A tyrosine near the end of the target's chain offers a binder two things at once, an aromatic face and a hydroxyl. The target is a DUF2007 domain-containing protein from an unclassified member of the Parcubacteria group, and our binder is an antibody Fv. Every structure and binding outcome here comes from a predictive model, not from measurement.

Here is the target: MEDWVLIRRFISIAEAKIAKHTLESQGIKSNVLNSGVEFPGDLGDSYGADLYVWPNDLDKAKEIVDNYLRE

And here is the starting Fv: VH: EVQLVESGGGLVQPGGSLRLSCAASGFTDDISLMHWVRQAPGKGLEWVASILSDGDTISYADSVKGRFTISADTSKNTAYLQMNSLRAEDTAVYYCAREVFTVDSSLFLIRRSYWGQGTLVTVSS VL: DIQMTQSPSSLSASVGDRVTITCRASQSIGNFLAWYQQKPGKAPKLLIYSATRLQSGVPSRFSGSRSGTDFTLTISSLQPEDFATYYCQQSFGDIYTFGQGTKVEIK

Computed backbone of the complex, before any changes:
């Protein structure tokens, strides 16, 4: 039984979900969970998100996300 | 082809309310980010609020937080901006913008941006 | 919050000139920066996204570059239709901040 593997943390929840959609368009299952990091100030607006994939997809998923982010 | 049409602008007194609509046509299943962006007369662009096409990822500029509410009805391809407790400094042309995210055949991000023509909101006694 | 400082606020140039506009972010934003063009009475038009990627249909005389937190829009040879106001916008956080704008005027 594989557990989800964290491939990247995002400060922007929207960008994490766009990356998730990108991975799924390429047949890679993925999951976005709020990281639970609290920032000073407003409720929820600065919360981060974590992007997960299955271990078997890790190398391909990192390649796609790195291309998406242009890093 | 995506087209965006804003409506609901007008003249309103301070403390009043207005609801703006942004109707989209040609929308695909692709993930998109809807924005409201305003521009006061003779001034620059100011981001107001955003909602991701999942309906659940929402953000606001500090200047409108607690007064404005963005929402979306995916069955109607329409985003809304409910504006309450309006102030003179909210006077602006309000643009609706949509960013659509896809990938090309090489898996690089393609981002397309669509803008409406704007709707004027005037807050004046 | 991430602040975007755009410079200059305005410039005058002639057709054929090379024009450079700069935005600085108050912290690292990766490549999450866009450049928009706006003409009077019109909605903004996306030119560059992800700091360096040219939007479809945008002439190749437009280019974007990044050095750390400094971002540059370059017009290699200014054309009559390029007289407009230009804005950078960061999208790193769930806050989508515009720079103050740069008005490019005919000399």
């Amino acid at each position: 039984m594989e557990d989800w593997v964290l491939i990247r943390r995002f400060i922007s929840i929207a960008e994490a979900k766009i990356a998730k959609h990108t991975l799924e368009s390429q047949g890679i299952k993925s999951n976005v969970l709020n990281s639970g990091v609290e920032f000073p100030g407003d409720l929820g607006d600065s919360y981060g998100a974590d992007l997960y994939v299955w271990p078997n997809d890790l190398d391909k998923a990192k390649e796609i996300v790195d291309n998406y982010l242009r890093e | 082809e995506v087209q965006l049409v804003e409506s609901g602008g007008g003249l309103v007194q301070p403390g009043g309310s207005l609801r703006l609509s942004c109707a989209a046509s040609g929308f695909t299943d692709d993930i998109s980010l809807m924005h409201w962006v305003r521009q006061a007369p003779g001034k620059g662009l100011e981001w107001v609020a955003s909602i991701l096409s999942d309906g659940d990822t929402i953000s606001y500029a500090d200047s409108v937080k607690g007064r404005f509410t963005i929402s979306a009805d995916t069955s109607k391809n329409t985003a809304y901006l409910q504006m309450n407790s309006l102030r003179a400094e909210d006077t602006a042309v309000y643009y609706c913008a949509r960013e659509v995210f896809t990938v090309d055949s090489s898996l690089f991000l393609i981002r397309r941006s669509y803008w409406g023509q704007g709707t004027l909101v005037t807050v004046s006694s | 919050d991430i602040q975007m400082t755009q410079s200059p606020s305005s410039l005058s140039a002639s057709v054929g000139d090379r024009v450079t506009i700069t935005c600085r972010a108050s912290q690292s934003i990766g490549n999450f920066l866009a450049w928009y063009q706006q003409k009077p009475g019109k909605a903004p038009k996306l030119l560059i996204y992800s700091a360096t990627r040219l939007q479809s249909g945008v002439p190749s005389r437009f280019s974007g570059s990044r050095s750390g937190t400094d971002f540059t829009l370059t017009i290699s040879s200014l054309q009559p239709e390029d007289f407009a106001t230009y804005y950078c916008q960061q999208s790193f956080g769930d806050i989508y901040t515009f720079g103050q704008g740069t008005k490019v005027e005919i000399k």

HC and LC mark the antibody's heavy and light chains, each numbered sequentially, and residues without either label are the target's.

The site is mostly helical. At the start, the heavy chain's first two binding loops cover the stretch from Ile13 to His21, while its third reaches across to our tyrosine, Tyr68. The light chain holds Ile11 through Glu15, along with Leu69 and Arg70. Each step modifies the best design so far, the incumbent.

We begin with HC p.Leu52Ser and HC p.Leu109Val. The first leucine, in CDR-H2, rests against Lys17 and Ile18, and the second, in CDR-H3, against Tyr68. The pair is computed to bind far more weakly, and no reliable pose emerges. Both changes remove nonpolar surface, but this step cannot divide the blame.

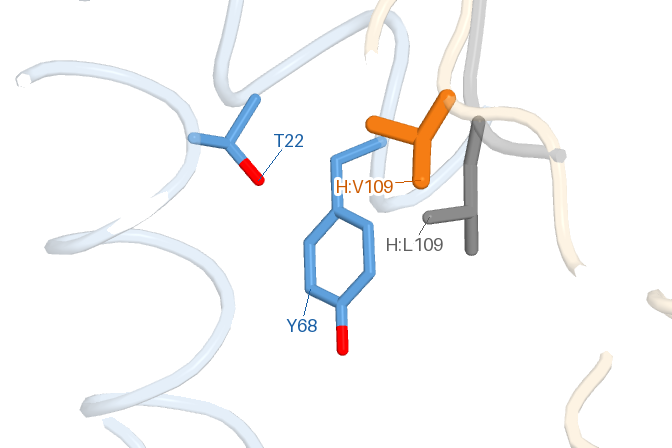
HC p.Leu109Val beside Thr22 and Tyr68, with the old side chain gray, the new one orange and target residues blue. Each close-up shows one of several predicted models, with close polar atoms joined by dashes; the text counts only contacts that most of the models share.

Next, HC p.Leu52Asn alone replaces the leucine lying on Lys17 and Ile18. Predicted affinity is far lower than the incumbent's, and the antibody cannot be placed with confidence. Asparagine is about leucine's size but polar, so this spot probably needs hydrocarbon.

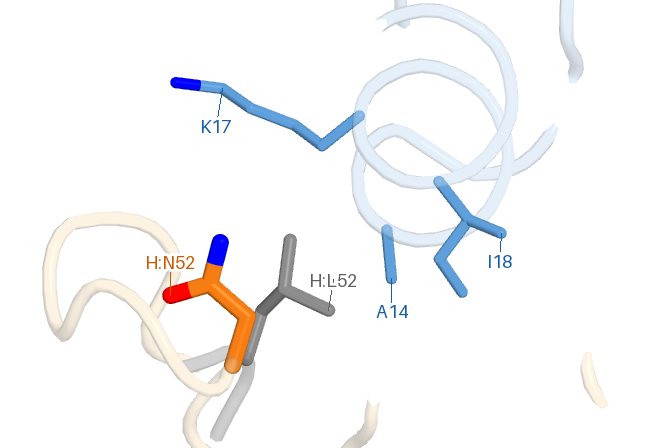
HC p.Leu52Asn with Ala14, Lys17 and Ile18.

Now take HC p.Leu109Met with LC p.Tyr96Pro. The leucine meets Tyr68, while the CDR-L3 tyrosine only grazes Ala14. Our model estimates that the pair diminishes binding. Methionine keeps Tyr68 and adds Thr22, and LC Phe32 also reaches Tyr68, but proline makes no lasting contact. Proline may distort its loop, though either change could be responsible.

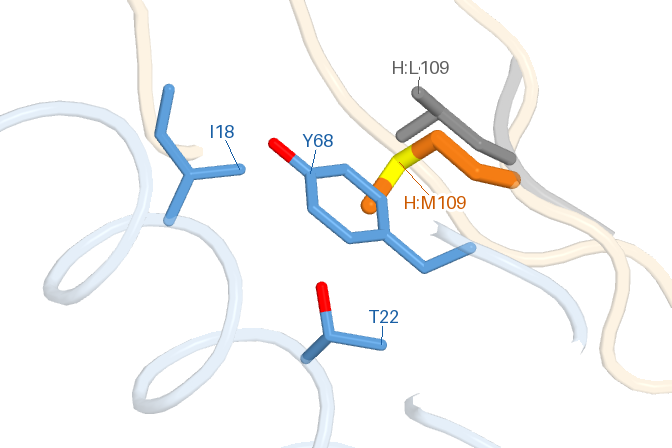
HC p.Leu109Met with Ile18, Thr22 and Tyr68.

HC p.Asp54Glu and HC p.Leu107Glu alter a CDR-H2 aspartate salt-bridged to Lys17 and a CDR-H3 leucine lying against Gln26 and Ile64. With both in place, the target is predicted to be engaged far worse, with no dependable pose. A longer acid might misalign the bridge, or a charge might sit badly against nonpolar Ile64.

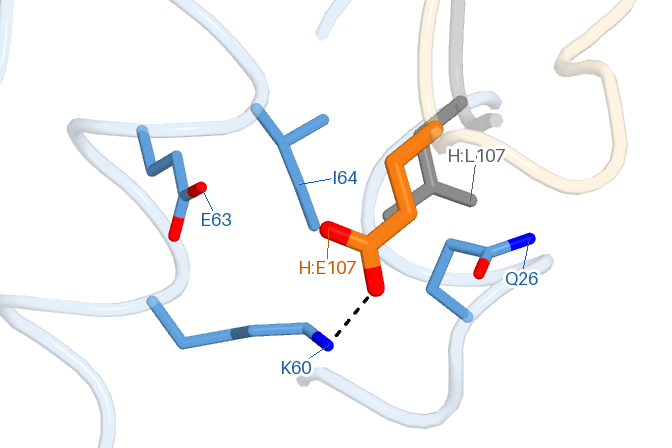
HC p.Leu107Glu with Gln26, Lys60, Glu63 and Ile64.

LC p.Ser91Thr adds a methyl to a CDR-L3 residue with no stable hold on the target. The prediction classes it as roughly affinity-preserving, and the incumbent stays. Threonine finds no partner either, which probably explains the indifference, although HC Phe108 picks up Arg70.

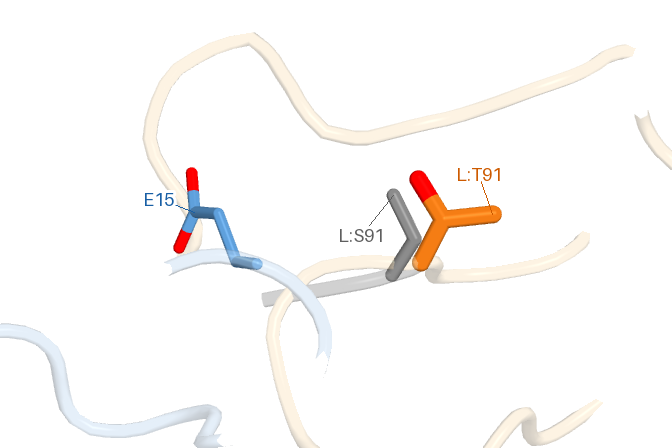
LC p.Ser91Thr with Glu15.

In CDR-H1, HC p.Ile31Val shortens a side chain touching Ile18 and His21. Computed binding is weaker. Valine keeps His21 but loses Ile18, suggesting that isoleucine's extra carbon is what spans the two.

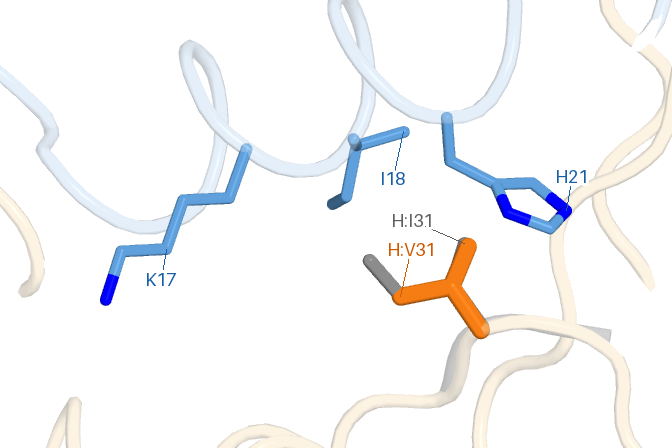
HC p.Ile31Val with Lys17, Ile18 and His21.

In CDR-L2, LC p.Thr52Ser trims a residue that just brushes Arg70. Predicted affinity is similar to the incumbent's, and the change is not kept. Serine gives up that glancing contact, which apparently contributes little.

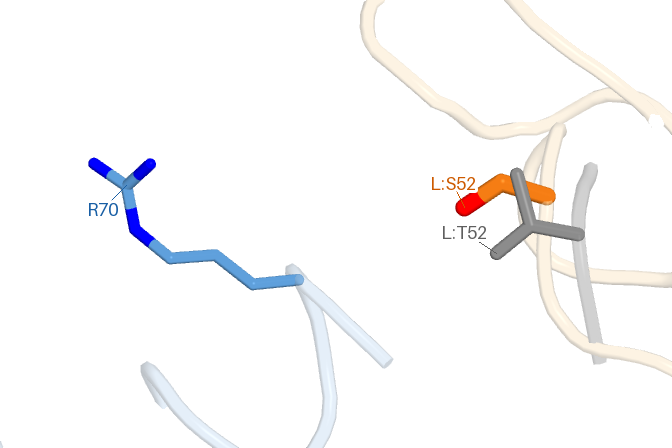
LC p.Thr52Ser with Arg70.

HC p.Thr57Lys replaces a CDR-H2 threonine that nestles against Ile13 and Ala14 and hydrogen-bonds to Lys17. Our model estimates that this sharply diminishes binding, and it settles on no trustworthy pose. Lysine is plausibly too long here, and would bring its positive charge near that of Lys17.

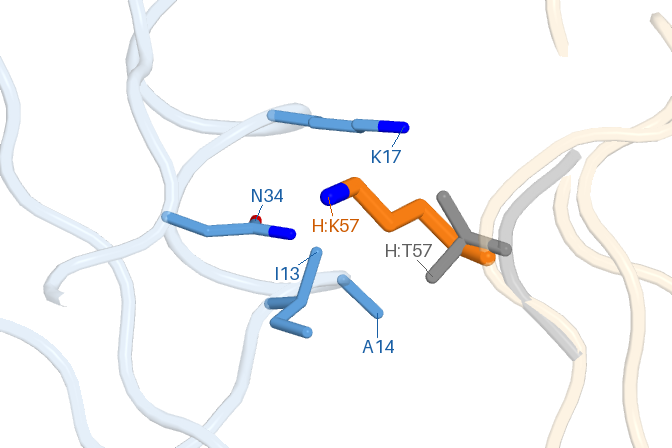
HC p.Thr57Lys laid onto the earlier design's pose, with Ile13, Ala14, Lys17 and Asn34.

LC p.Tyr96Thr revisits the tyrosine that skims Ala14. With threonine in place, the target is predicted to be engaged worse than by the incumbent. Threonine has no steady partner, and LC Asp94 loses its hydrogen bond to the Ala14 backbone, although HC Phe108 and LC Ser50 gain contacts with Glu71. The ring may brace CDR-L3, which would also fit the proline result.

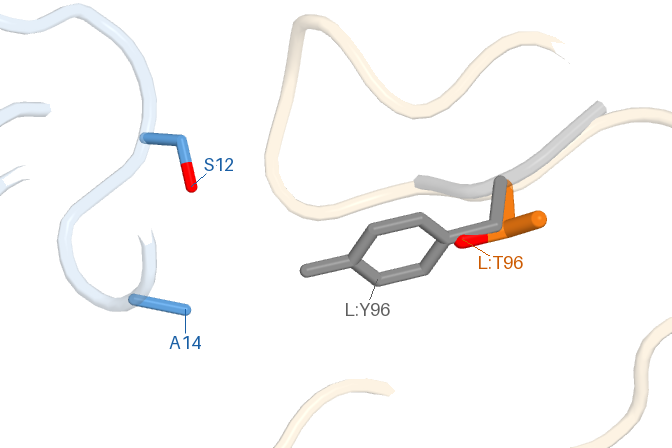
LC p.Tyr96Thr with Ser12 and Ala14.

HC p.Leu109Gln puts an amide where leucine leans on Tyr68. The prediction classes it as affinity-enhancing, and it becomes the incumbent. Glutamine still lies against Tyr68 but also hydrogen-bonds to it, and HC Val103 now touches that tyrosine too. The likely advantage is packing plus a polar bond, which valine and methionine are ill equipped to offer, though neither was tried alone.

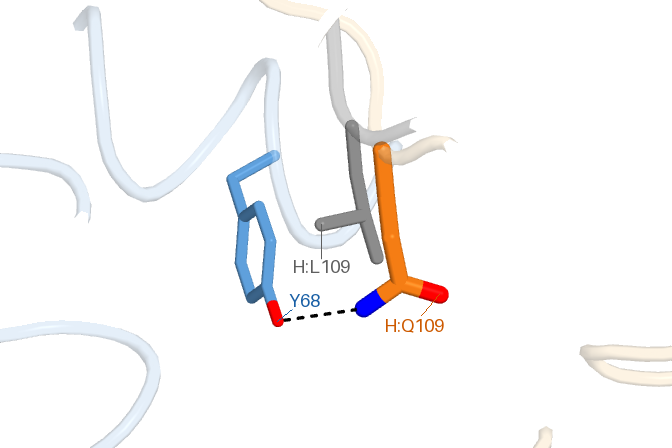
HC p.Leu109Gln with Tyr68.

On that background come LC p.Arg53Ile and LC p.Phe92Tyr. The CDR-L2 arginine now only grazes Tyr68 and Arg70, and the CDR-L3 phenylalanine covers Ile11. Computed binding is tighter, so both are carried forward. Isoleucine settles against Arg70, the new tyrosine keeps Ile11, and HC Gln109 gains a backbone hydrogen bond with Arg70. Removing a positive charge near Arg70 may help, but neither change can claim the credit alone.

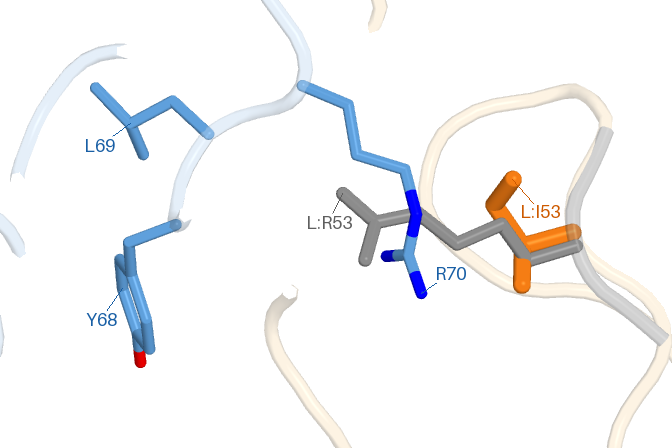
LC p.Arg53Ile with Tyr68, Leu69 and Arg70.

Next are HC p.Leu52Glu and HC p.Leu107Phe. In the incumbent, HC Leu52 contacts Ala14, Lys17 and Ile18, while HC Leu107 meets Gln26 and Ile64 and shares a backbone hydrogen bond with Tyr68. Predicted affinity is far lower, with no convincing pose. Although glutamate could in principle pair with Lys17, the result echoes the other polar replacements of HC Leu52. The bulkier phenylalanine may also contribute.

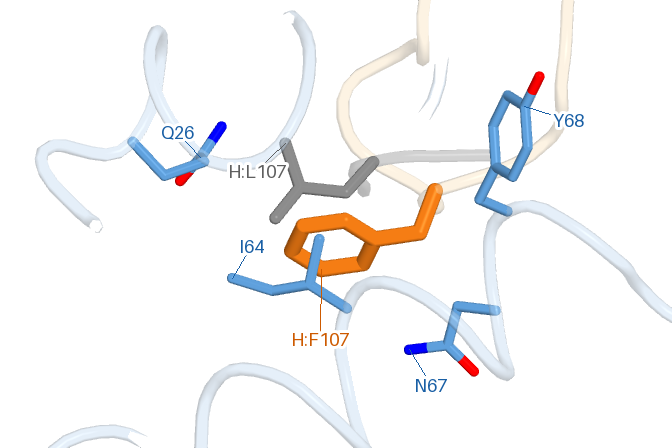
HC p.Leu107Phe with Gln26, Ile64, Asn67 and Tyr68.

LC p.Gly93Ser gives a side chain to a CDR-L3 glycine in faint contact with Ile11, Ser12 and Ser46. Our model estimates that it boosts binding, and it joins the incumbent. Serine itself only brushes Ile11 and Ser12. Elsewhere, LC Tyr92 forms a backbone-to-backbone hydrogen bond with Ser12, LC Asn31 bonds to the Leu69 backbone, and LC Phe32 rests on Leu69. The benefit looks indirect, perhaps from a less flexible loop.

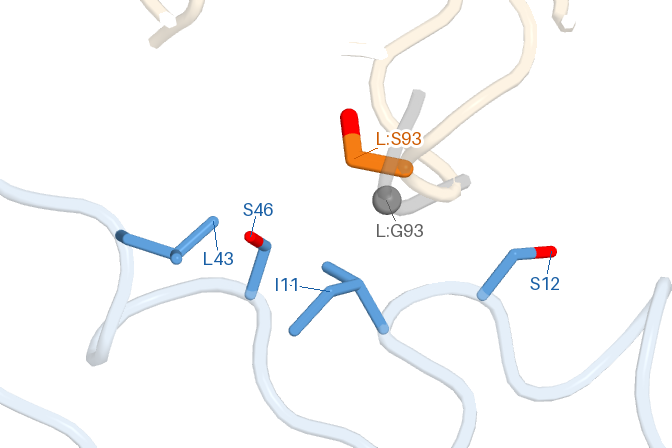
LC p.Gly93Ser with Ile11, Ser12, Leu43 and Ser46.

In CDR-L1, LC p.Phe32Arg replaces the ring lying against Glu15 and Leu69. With arginine in place, the target is predicted to be engaged about as well as before, so the incumbent stays. Arginine forms salt bridges with Glu15 and Glu71, but it approaches positively charged Arg8 and gives up the ring's packing, while HC Gln109 loses a hydrogen bond to Tyr68. Gains and losses seem to cancel.

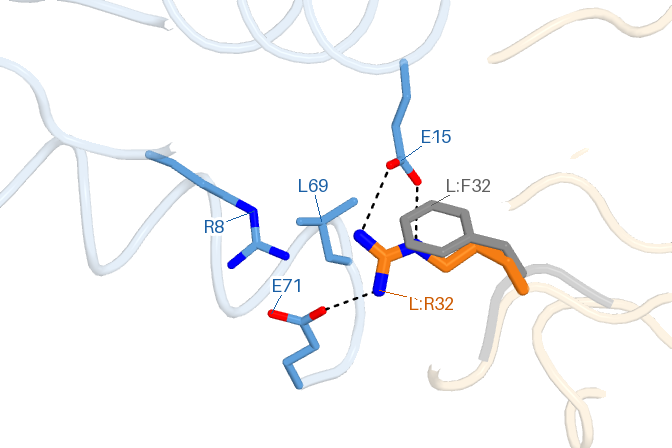
LC p.Phe32Arg with Arg8, Glu15, Leu69 and Glu71.

HC p.Arg111Phe and LC p.Ser91His replace a CDR-H3 arginine salt-bridged to Glu15 and a serine that now lightly touches Ser12 and Glu15. The prediction classes the pair as strongly affinity-lowering, and yields no secure pose. Glu15 losing its charged partner is a plausible cause, as is crowding by histidine where the smaller threonine was tolerated.

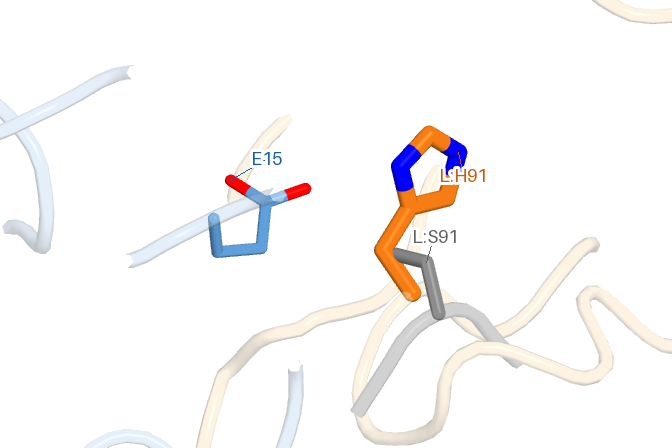
LC p.Ser91His with Glu15.

The best design therefore carries HC p.Leu109Gln, LC p.Arg53Ile, LC p.Phe92Tyr and LC p.Gly93Ser. It is predicted to bind far better than the start, with a confidently modelled interface.

Here is its sequence: VH: EVQLVESGGGLVQPGGSLRLSCAASGFTDDISLMHWVRQAPGKGLEWVASILSDGDTISYADSVKGRFTISADTSKNTAYLQMNSLRAEDTAVYYCAREVFTVDSSLFQIRRSYWGQGTLVTVSS VL: DIQMTQSPSSLSASVGDRVTITCRASQSIGNFLAWYQQKPGKAPKLLIYSATILQSGVPSRFSGSRSGTDFTLTISSLQPEDFATYYCQQSYSDIYTFGQGTKVEIK

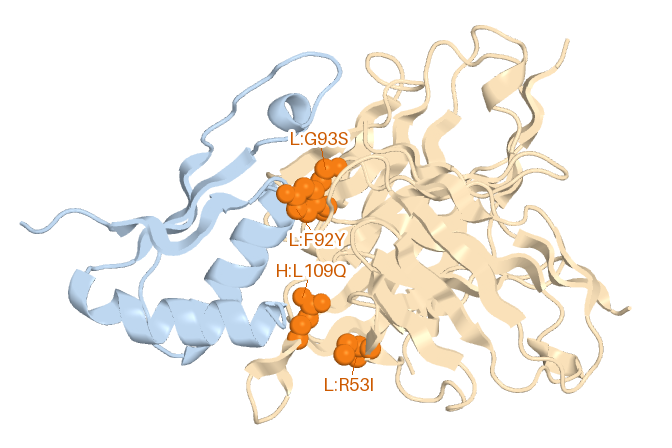
The whole final complex, with the target pale blue, the binder pale orange and side chains that differ from the start as orange spheres.

So what does this target want? Along the helix bearing Lys17 and Ile18, the predictions favor nonpolar side chains with enough reach, HC Ile31 and HC Leu52, beside a compact hydrogen-bonding one, HC Thr57. They favor keeping HC Asp54 opposite Lys17, HC Arg111 opposite Glu15 and HC Leu107 on Ile64, although those were only changed in pairs. At Tyr68, they prefer HC Gln109, which both packs and hydrogen-bonds.

On the light chain, the favored design has uncharged LC Ile53 by Arg70, aromatic LC Tyr92 on Ile11, and LC Ser93 and LC Tyr96 in the loop where LC Asp94 grips the start of the helix. The predictions argue against polar replacements for HC Leu52, a long positive side chain in place of HC Thr57, and shrinking HC Ile31 or LC Tyr96. Nor do they necessarily reward new salt bridges that come at the cost of existing contacts.